A minibinder for a Hymenobacter STAS/SEC14 domain protein

This site asks a binder to cover exposed hydrophobic side chains while accommodating the charged ones beside them. The target, a STAS/SEC14 domain-containing protein from an unclassified Hymenobacter, presents a mostly helical surface on which tryptophan, proline and methionine lie near several arginines and a glutamate.

The target sequence is: MNLRLLHAGPYLTTYYDSHNDWLYADWQGELTLPAAQAASLDFVRCYLHHSYPRVLNSNALVTSVSWDVTPWLAQEVLPAMEFAGVQQLAWVCAPALRGRHMAQEIANRLPHMSLTLFSDLEEAVAWLQRTRADCSSGCARPPRRPTIQAQMETAFQRLTHQVTAQQFEAKNTISY

The starting design, a 64-residue minibinder, is: LIDEFLEAYRSSPGVPINPDGESYERRLRAAIPDDEDVELYVAVLAVVPPEVAERLLDRALAAA

Predicted complex (target, then binder):
């Protein structure tokens, strides 16, 4: 791996791996819905002006996940990632989180994105490396058309507005 | 039990997240604390219609 830092936050650090040509999303800590929402916005922002069709997503350092996070990610973030051009997602699960069946059902609803679960980061890396070889450098990634770029910006703004409105309502009861 | 939950999920695309999910989690963890799939069950209960969620929860509690 040759990692370039793209974003660092309290719950998610995102790297570009220049050796493997993929994004590495390294999640950590106790994921409440507001924490996951804020981190997800930062991740999706990486796609506003760049295309990264392969993602290594690790939950290995995640210690807990609130009940509403997985459903929200499935309904809002994973479809946004598919729309942003993510084609392959390797998901390293936390040892205590055993939702393999749910993740597979979520993946079945995303016809243009392959999602595969791993318990081990090295297996996930090997899988993504094989997949890159099958989609050799002769697999062209066309530049985004201007209409697709506008749709991506609109989708990001919609997600931002949703999250900001929820976080504003949460803070509305506390004055400082 | 898991197959019933997965079938309910497959039959419920686009259902809004049910705000009662915290209550479902507490009740399931109290009834089946050793079940490896509790987090899956809670995630499903949060995204199926409320009447389906109560039926599934009752079946899980009865099986405990």
């Amino acid at each position: 791996m040759n990692l370039r830092l793209l974003h660092a936050g309290p719950y998610l650090t995102t790297y570009y791996d220049s050796h493997n040509d993929w994004l590495y999303a390294d999640w950590q800590g106790e994921l409440t819905l507001p924490a996951a929402q804020a981190a997800s916005l930062d991740f999706v922002r990486c796609y506003l002006h760049h295309s990264y069709p392969r993602v290594l997503n690790s939950n290995a350092l995640v210690t807990s996940v609130s009940w509403d996070v997985t459903p929200w990610l499935a309904q809002e973030v994973l479809p946004a990632m598919e729309f942003a051009g993510v084609q392959q997602l390797a998901w390293v699960c936390a040892p205590a989180l055993r939702g393999r069946h749910m993740a597979q059902e979520i993946a079945n609803r995303l016809p243009h994105m392959s999602l595969t679960l791993f318990s081990d980061l090295e297996e996930a890396v090997a899988w993504l490396q094989r997949t890159r070889a099958d989609c050799s450098s002769g697999c062209a990634r066309p530049p985004r058309r201007p209409t697709i770029q506008a749709q991506m910006e609109t989708a990001f703004q919609r997600l931002t507005h949703q999250v900001t409105a929820q976080q504003f309502e949460a803070k509305n009861t506390i004055s400082y | 039990l898991i197959d019933e939950f997965l079938e309910a999920y497959r039959s419920s695309p686009g259902v809004p997240i049910n705000p009662d999910g915290e209550s479902y989690e507490r009740r399931l963890r109290a009834a089946i604390p050793d079940d490896e799939d509790v987090e899956l069950y809670v995630a499903v209960l949060a995204v199926v219609p409320p009447e389906v969620a109560e039926r599934l929860l009752d079946r899980a509690l009865a099986a405990a």

All structures and binding changes here are computed from predicted interfaces, and none is measured.

In the starting model, the binder's first helix sets I2 and L6 against target H101, and Y9 against target M102, E105 and R109, while binder R10 forms a salt bridge with E105. From the third helix, L40, A43 and V47 cover the target from H101 and M102 across to P71. Binder I17, E22, V42 and A46 surround target W67. Each variant is made from and compared with the best design so far, the incumbent, and substitutions always refer to the binder.

If L6M and E39M are made, the binder is predicted to bind worse. L6 rests on target H101, whereas E39, in the third helix, only grazes target A96, L97 and R98. The methionines add flexibility and remove a charge, but the variant cannot be placed reliably, so its contacts explain little.

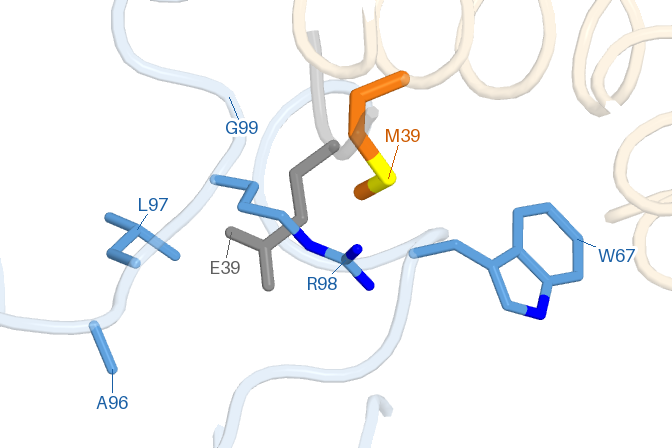
E39M is shown with the old side chain in gray, the new one in orange, and target residues including L97 and R98 in blue. In every panel, a dashed line is a polar contact in that particular model; the text counts only contacts that most of the models share.

Here L40F with V47L lowers predicted binding. Both enlarge third-helix side chains, one over target H101 and M102 and the other over target P71. The model finds no dependable arrangement, so extra hydrophobic bulk on this helix is not automatically useful.

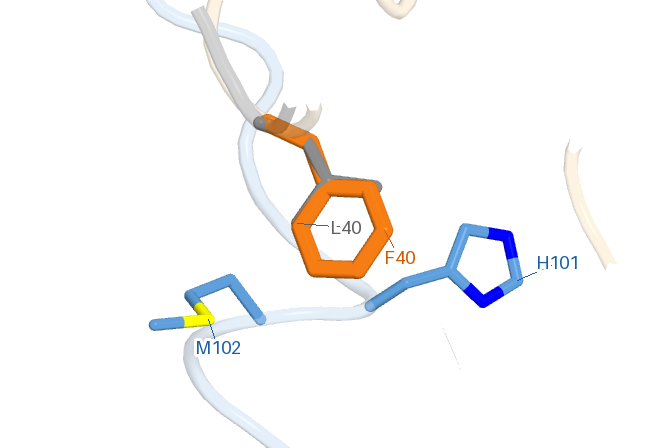
L40F is overlaid on the incumbent's pose beside target H101 and M102.

For the R10F and A46E variant, the computed verdict is an impaired binder. Phenylalanine cannot keep the salt bridge to target E105, and glutamate brings a charge to where a third-helix methyl group meets target W67. Either could account for the uncertain docking.

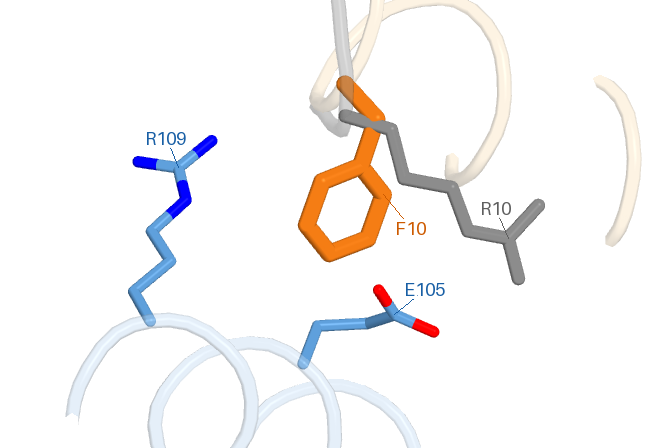
R10F is overlaid on the incumbent's pose near target E105 and R109.

With R10E and N18L, the binder is expected to bind less well. Loop residue N18 only brushes target W67, while the charge reversal would set an acid against target E105. Repulsion is plausible, though there is no trustworthy complex in which to check it.

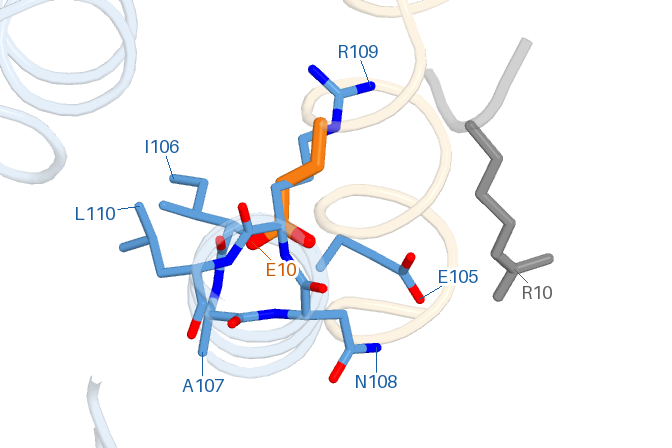
R10E appears on the incumbent's pose with target residues E105 through L110.

Combining G21A and V47H reduces modelled binding. G21, in the second helix, lies at the fringe of target W67, and V47 leans on target P71. A polar imidazole may suit the proline ring less well than valine does, but the variant's placement is unresolved.

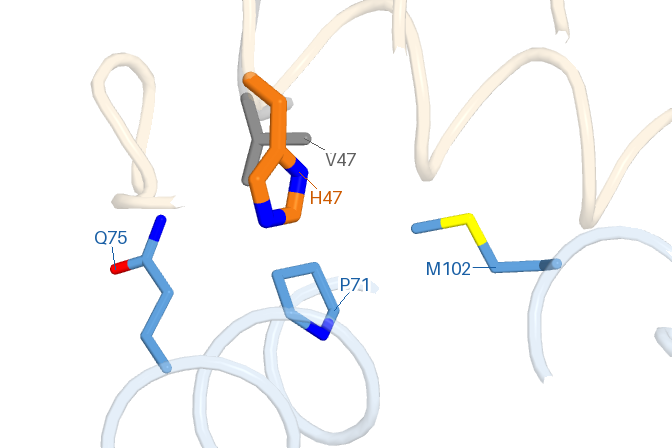
V47H appears on the incumbent's pose with target P71, Q75 and M102.

The E22M and E39Y variant is a poorer binder by prediction. It removes one acid from the second helix, against target W67, and another from near target R98. No convincing binding mode emerges, and the starting design remains the incumbent.

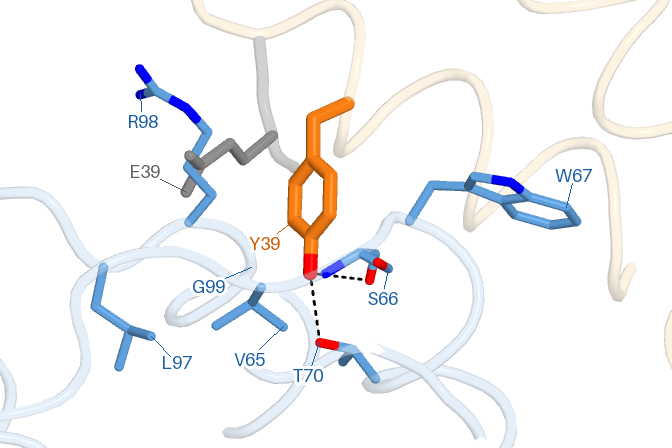
E39Y is shown with target residues including W67, L97 and R98.

If L40F and A43F are made together, the binder is predicted to bind far better, and this variant becomes the incumbent. Where A43 reaches only target P71 and M102, F43 also reaches T70, A74 and I106, spanning both helical segments of the site. F40 keeps target H101 and M102 and adds E105. The binder's first helix adjusts: Y9 gains a hydrogen bond to target R109 but leaves M102, L6 leaves H101, and R10 loses its packing against E105.

I infer that F43 fills hydrophobic space that alanine leaves empty. The earlier L40F pairing points the same way, although neither phenylalanine is tested alone.

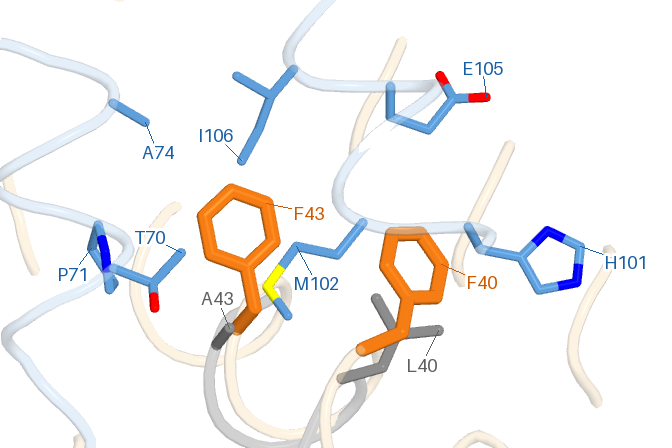
A43F and L40F are shown with target T70, P71, A74, H101, M102, E105 and I106.

Here E22S with D37E sharply lowers predicted binding. Serine lacks the methylene chain that E22 can lay against target W67, and the other substitution lengthens a loop acid at the edge of target R100 and H101. Lost cover on the tryptophan is a possible cause, but the docking is too doubtful to say.

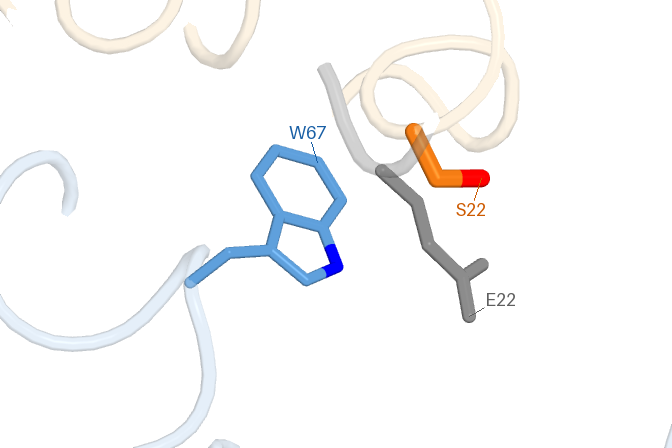
E22S is shown beside target W67.

For D3E with V47L, the computed verdict is an improved binder, and both substitutions are carried forward. L47 keeps target P71 and extends to Q75, while position 3, in the first helix, has no persistent target contact with either acid. The gain comes even though binder Y9 loses a hydrogen bond to target R109 and binder R29 approaches the like charge of target R98. Leucine's reach is the likelier explanation. Since V47L accompanies a loss when position 43 is alanine, its value may depend on F43.

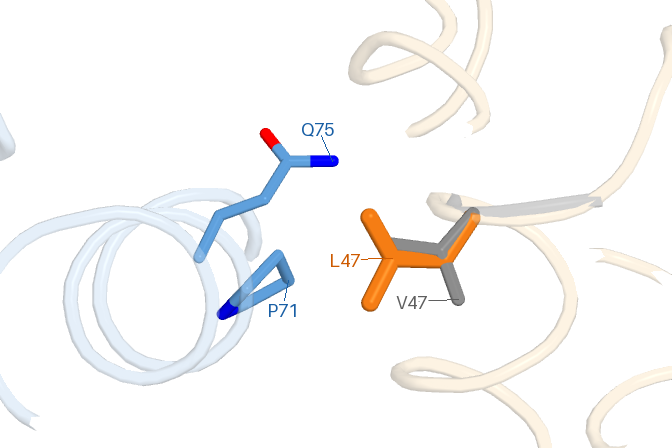
V47L is shown with target P71 and Q75.

If E22F and F43E are introduced, the binder is expected to bind far worse. A rigid ring replaces the glutamate at target W67, and a carboxylate replaces the ring among target P71, M102 and I106. The complex is no longer well defined, and I suspect the cost of burying that charge.

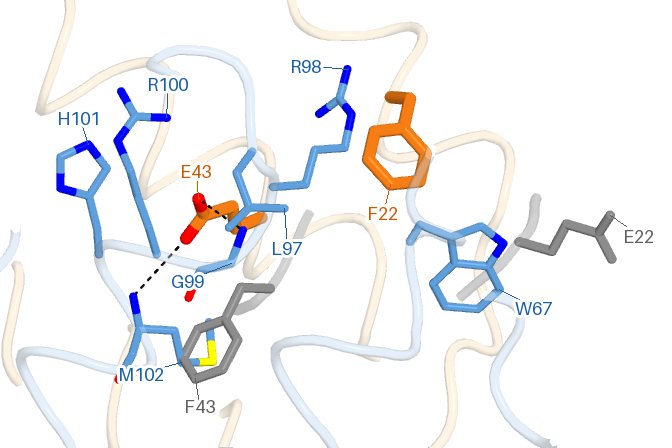
F43E and E22F are shown with target W67 and residues L97 through M102.

Pairing E39K with F40I greatly reduces modelled binding. In the incumbent, E39 forms a salt bridge with target R98, which lysine would tend to repel. Isoleucine also lacks the broad face that F40 offers target H101, M102 and E105. Without a reliable structure, both explanations remain tentative.

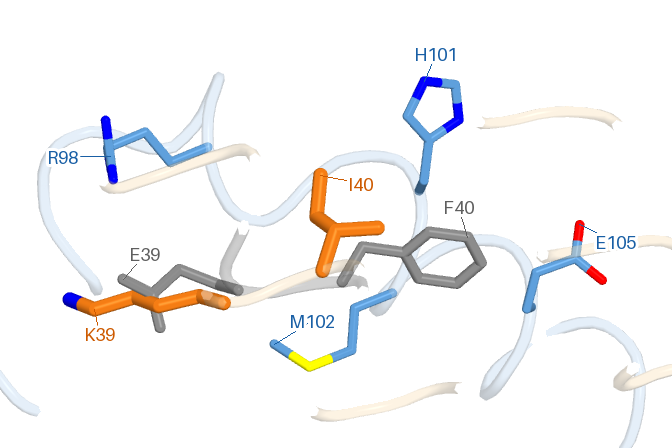
F40I and E39K are overlaid on the incumbent's pose with target R98, H101, M102 and E105.

The A46M and L47A variant is predicted to be a much poorer binder. A46 now sits against both W67 and P71 of the target, where methionine may not fit, and alanine at 47 would give up the reach to target Q75. The model cannot settle on a placement.

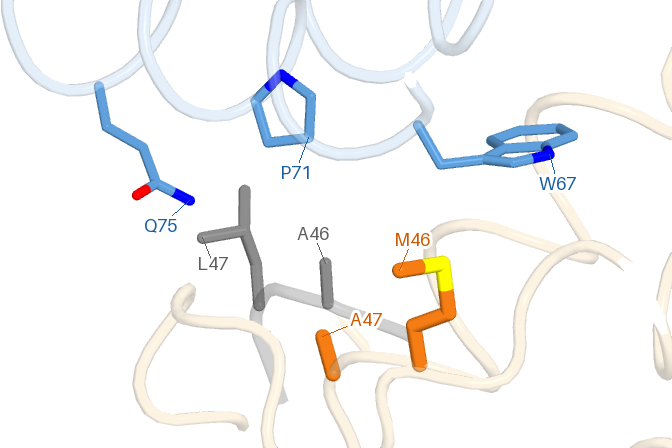
A46M and L47A are shown with target W67, P71 and Q75.

With I17P and F40P, the binder is expected to bind far more weakly. Loop residue I17 normally nestles among target W67, P71 and W72. Proline there would constrain the loop, while at 40 it removes the aromatic contact with target H101 and M102 and may distort the third helix. No credible complex results.

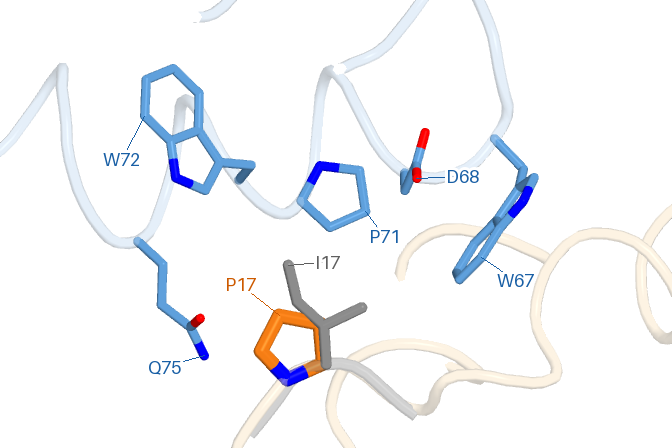
I17P is overlaid on the incumbent's pose near target W67, P71 and W72.

Here E22Y with D35Q lowers computed binding steeply. Loop residue D35 has no stable partner on the target, so suspicion falls on the bulky tyrosine beside target W67. The docking is uncertain, however, and losing negative charge near an arginine-bearing surface could matter at either position.

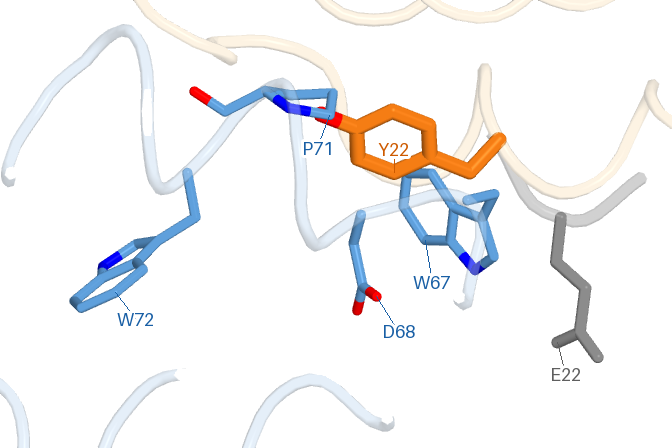
E22Y appears on the incumbent's pose with target W67, D68, P71 and W72.

For R10K with E25D, the predicted verdict is an impaired binder. In the incumbent, R10 both lies against target E105 and pairs with its charge, whereas K10 only skims E105 and R109. D25, in the second helix, retains contact with target W67. Salt bridges from binder D37 to target R100 and from binder E39 to target R98 also disappear. Both substitutions preserve charge, which suggests that reach and shape matter too.

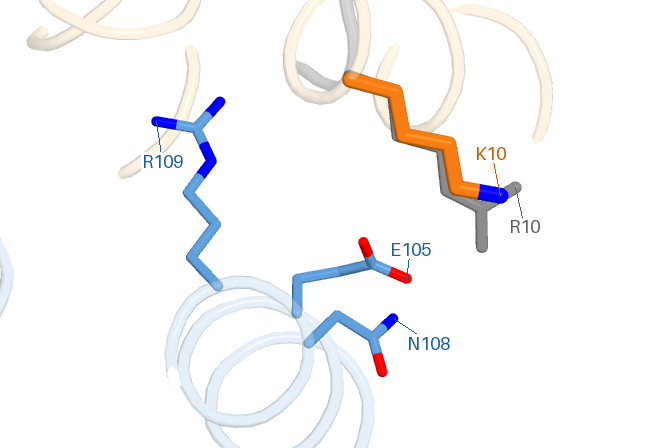
R10K is shown with target E105, N108 and R109.

If F40I and L47V are made, the binder is predicted to bind worse. I40 holds target M102 but gives up H101 and E105, and V47 holds target P71 but gives up Q75. Elsewhere, binder L6 replaces I2 on target H101, binder Y9 gains target M102 and I106, and binder R29 moves clear of target R98, while binder E36 loses its salt bridge to target R100. The gains apparently fail to offset the losses.

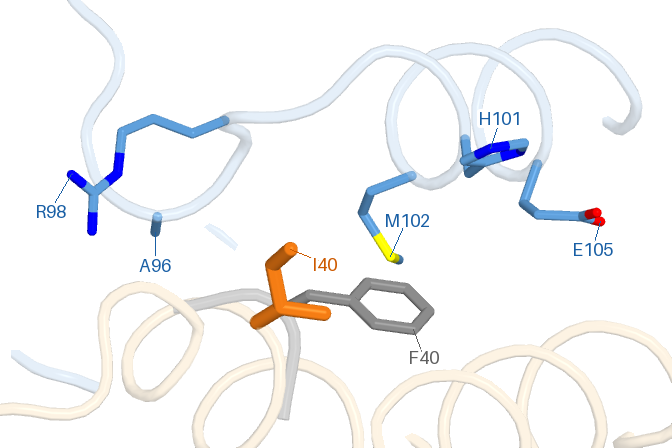
F40I is shown with target residues including H101, M102 and E105.

Here R10Q with F43N lowers predicted binding by a wide margin. Neutral glutamine cannot form the salt bridge to target E105, and asparagine offers a small polar amide where the ring spans target T70, P71, A74, M102 and I106. Either loss could be responsible, but the variant's position on the target is too uncertain to tell.

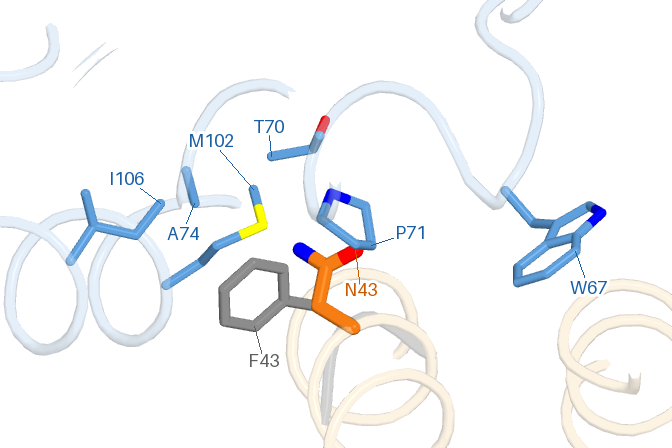
F43N is overlaid on the incumbent's pose with target residues including P71, A74, M102 and I106.

Together, P13I and F40I cut modelled binding severely. Loop position 13 stays marginal to target R109, and I40 again contacts only target M102. Binder S12 gains a backbone hydrogen bond to R109, but binder E25 leaves target W67, and binder E36 and D37 both lose their salt bridges to target R100. Each variant so far containing F40I falls behind, consistent with a preference for the ring, though each carries a second substitution.

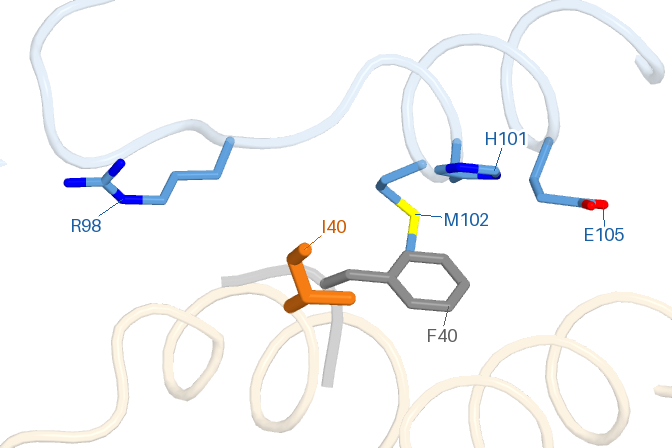
F40I is shown with target R98, H101, M102 and E105.

If E36R and E39F are made, the binder is expected to bind far worse. In the incumbent, loop residue E36 pairs with target R100, and E39 with target R98. Arginine would turn the first attraction into repulsion, and phenylalanine has no charge to sustain the second. This remains an inference, since the model yields no dependable complex.

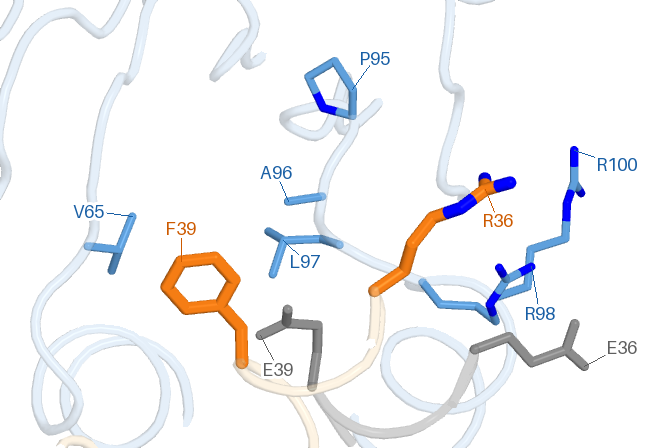
E39F and E36R are shown with target residues including L97, R98 and R100.

The best design overall carries D3E, L40F, A43F and V47L. It is predicted to bind far better than the starting design, and its interface is modelled with confidence.

Its sequence is: LIEEFLEAYRSSPGVPINPDGESYERRLRAAIPDDEDVEFYVFVLALVPPEVAERLLDRALAAA

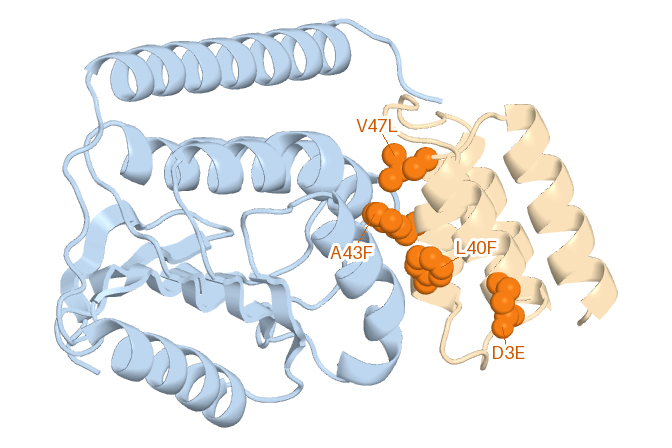
The whole final complex is shown with the target in pale blue, the binder in pale orange, and the side chains that differ from the start as orange spheres.

The predictions favor a binder whose third helix carries the hydrophobic center of the interface. That means phenylalanine at 43 to bridge target P71 and A74 to M102 and I106, phenylalanine at 40 over target H101, M102 and E105, and leucine at 47 reaching target P71 and Q75. Around target W67, they favor keeping isoleucine at 17, glutamates at 22 and 25, and a small alanine at 46. At the charged rim, they favor arginine at 10 for target E105, acids at 36 and 37 for target R100, and glutamate at 39 for target R98.

The predictions argue against polar or charged side chains at 43, isoleucine or proline at 40, shrinking position 47, replacing binder E22, and removing or reversing the paired charges. Because substitutions are always tested in pairs, each of these preferences is an inference.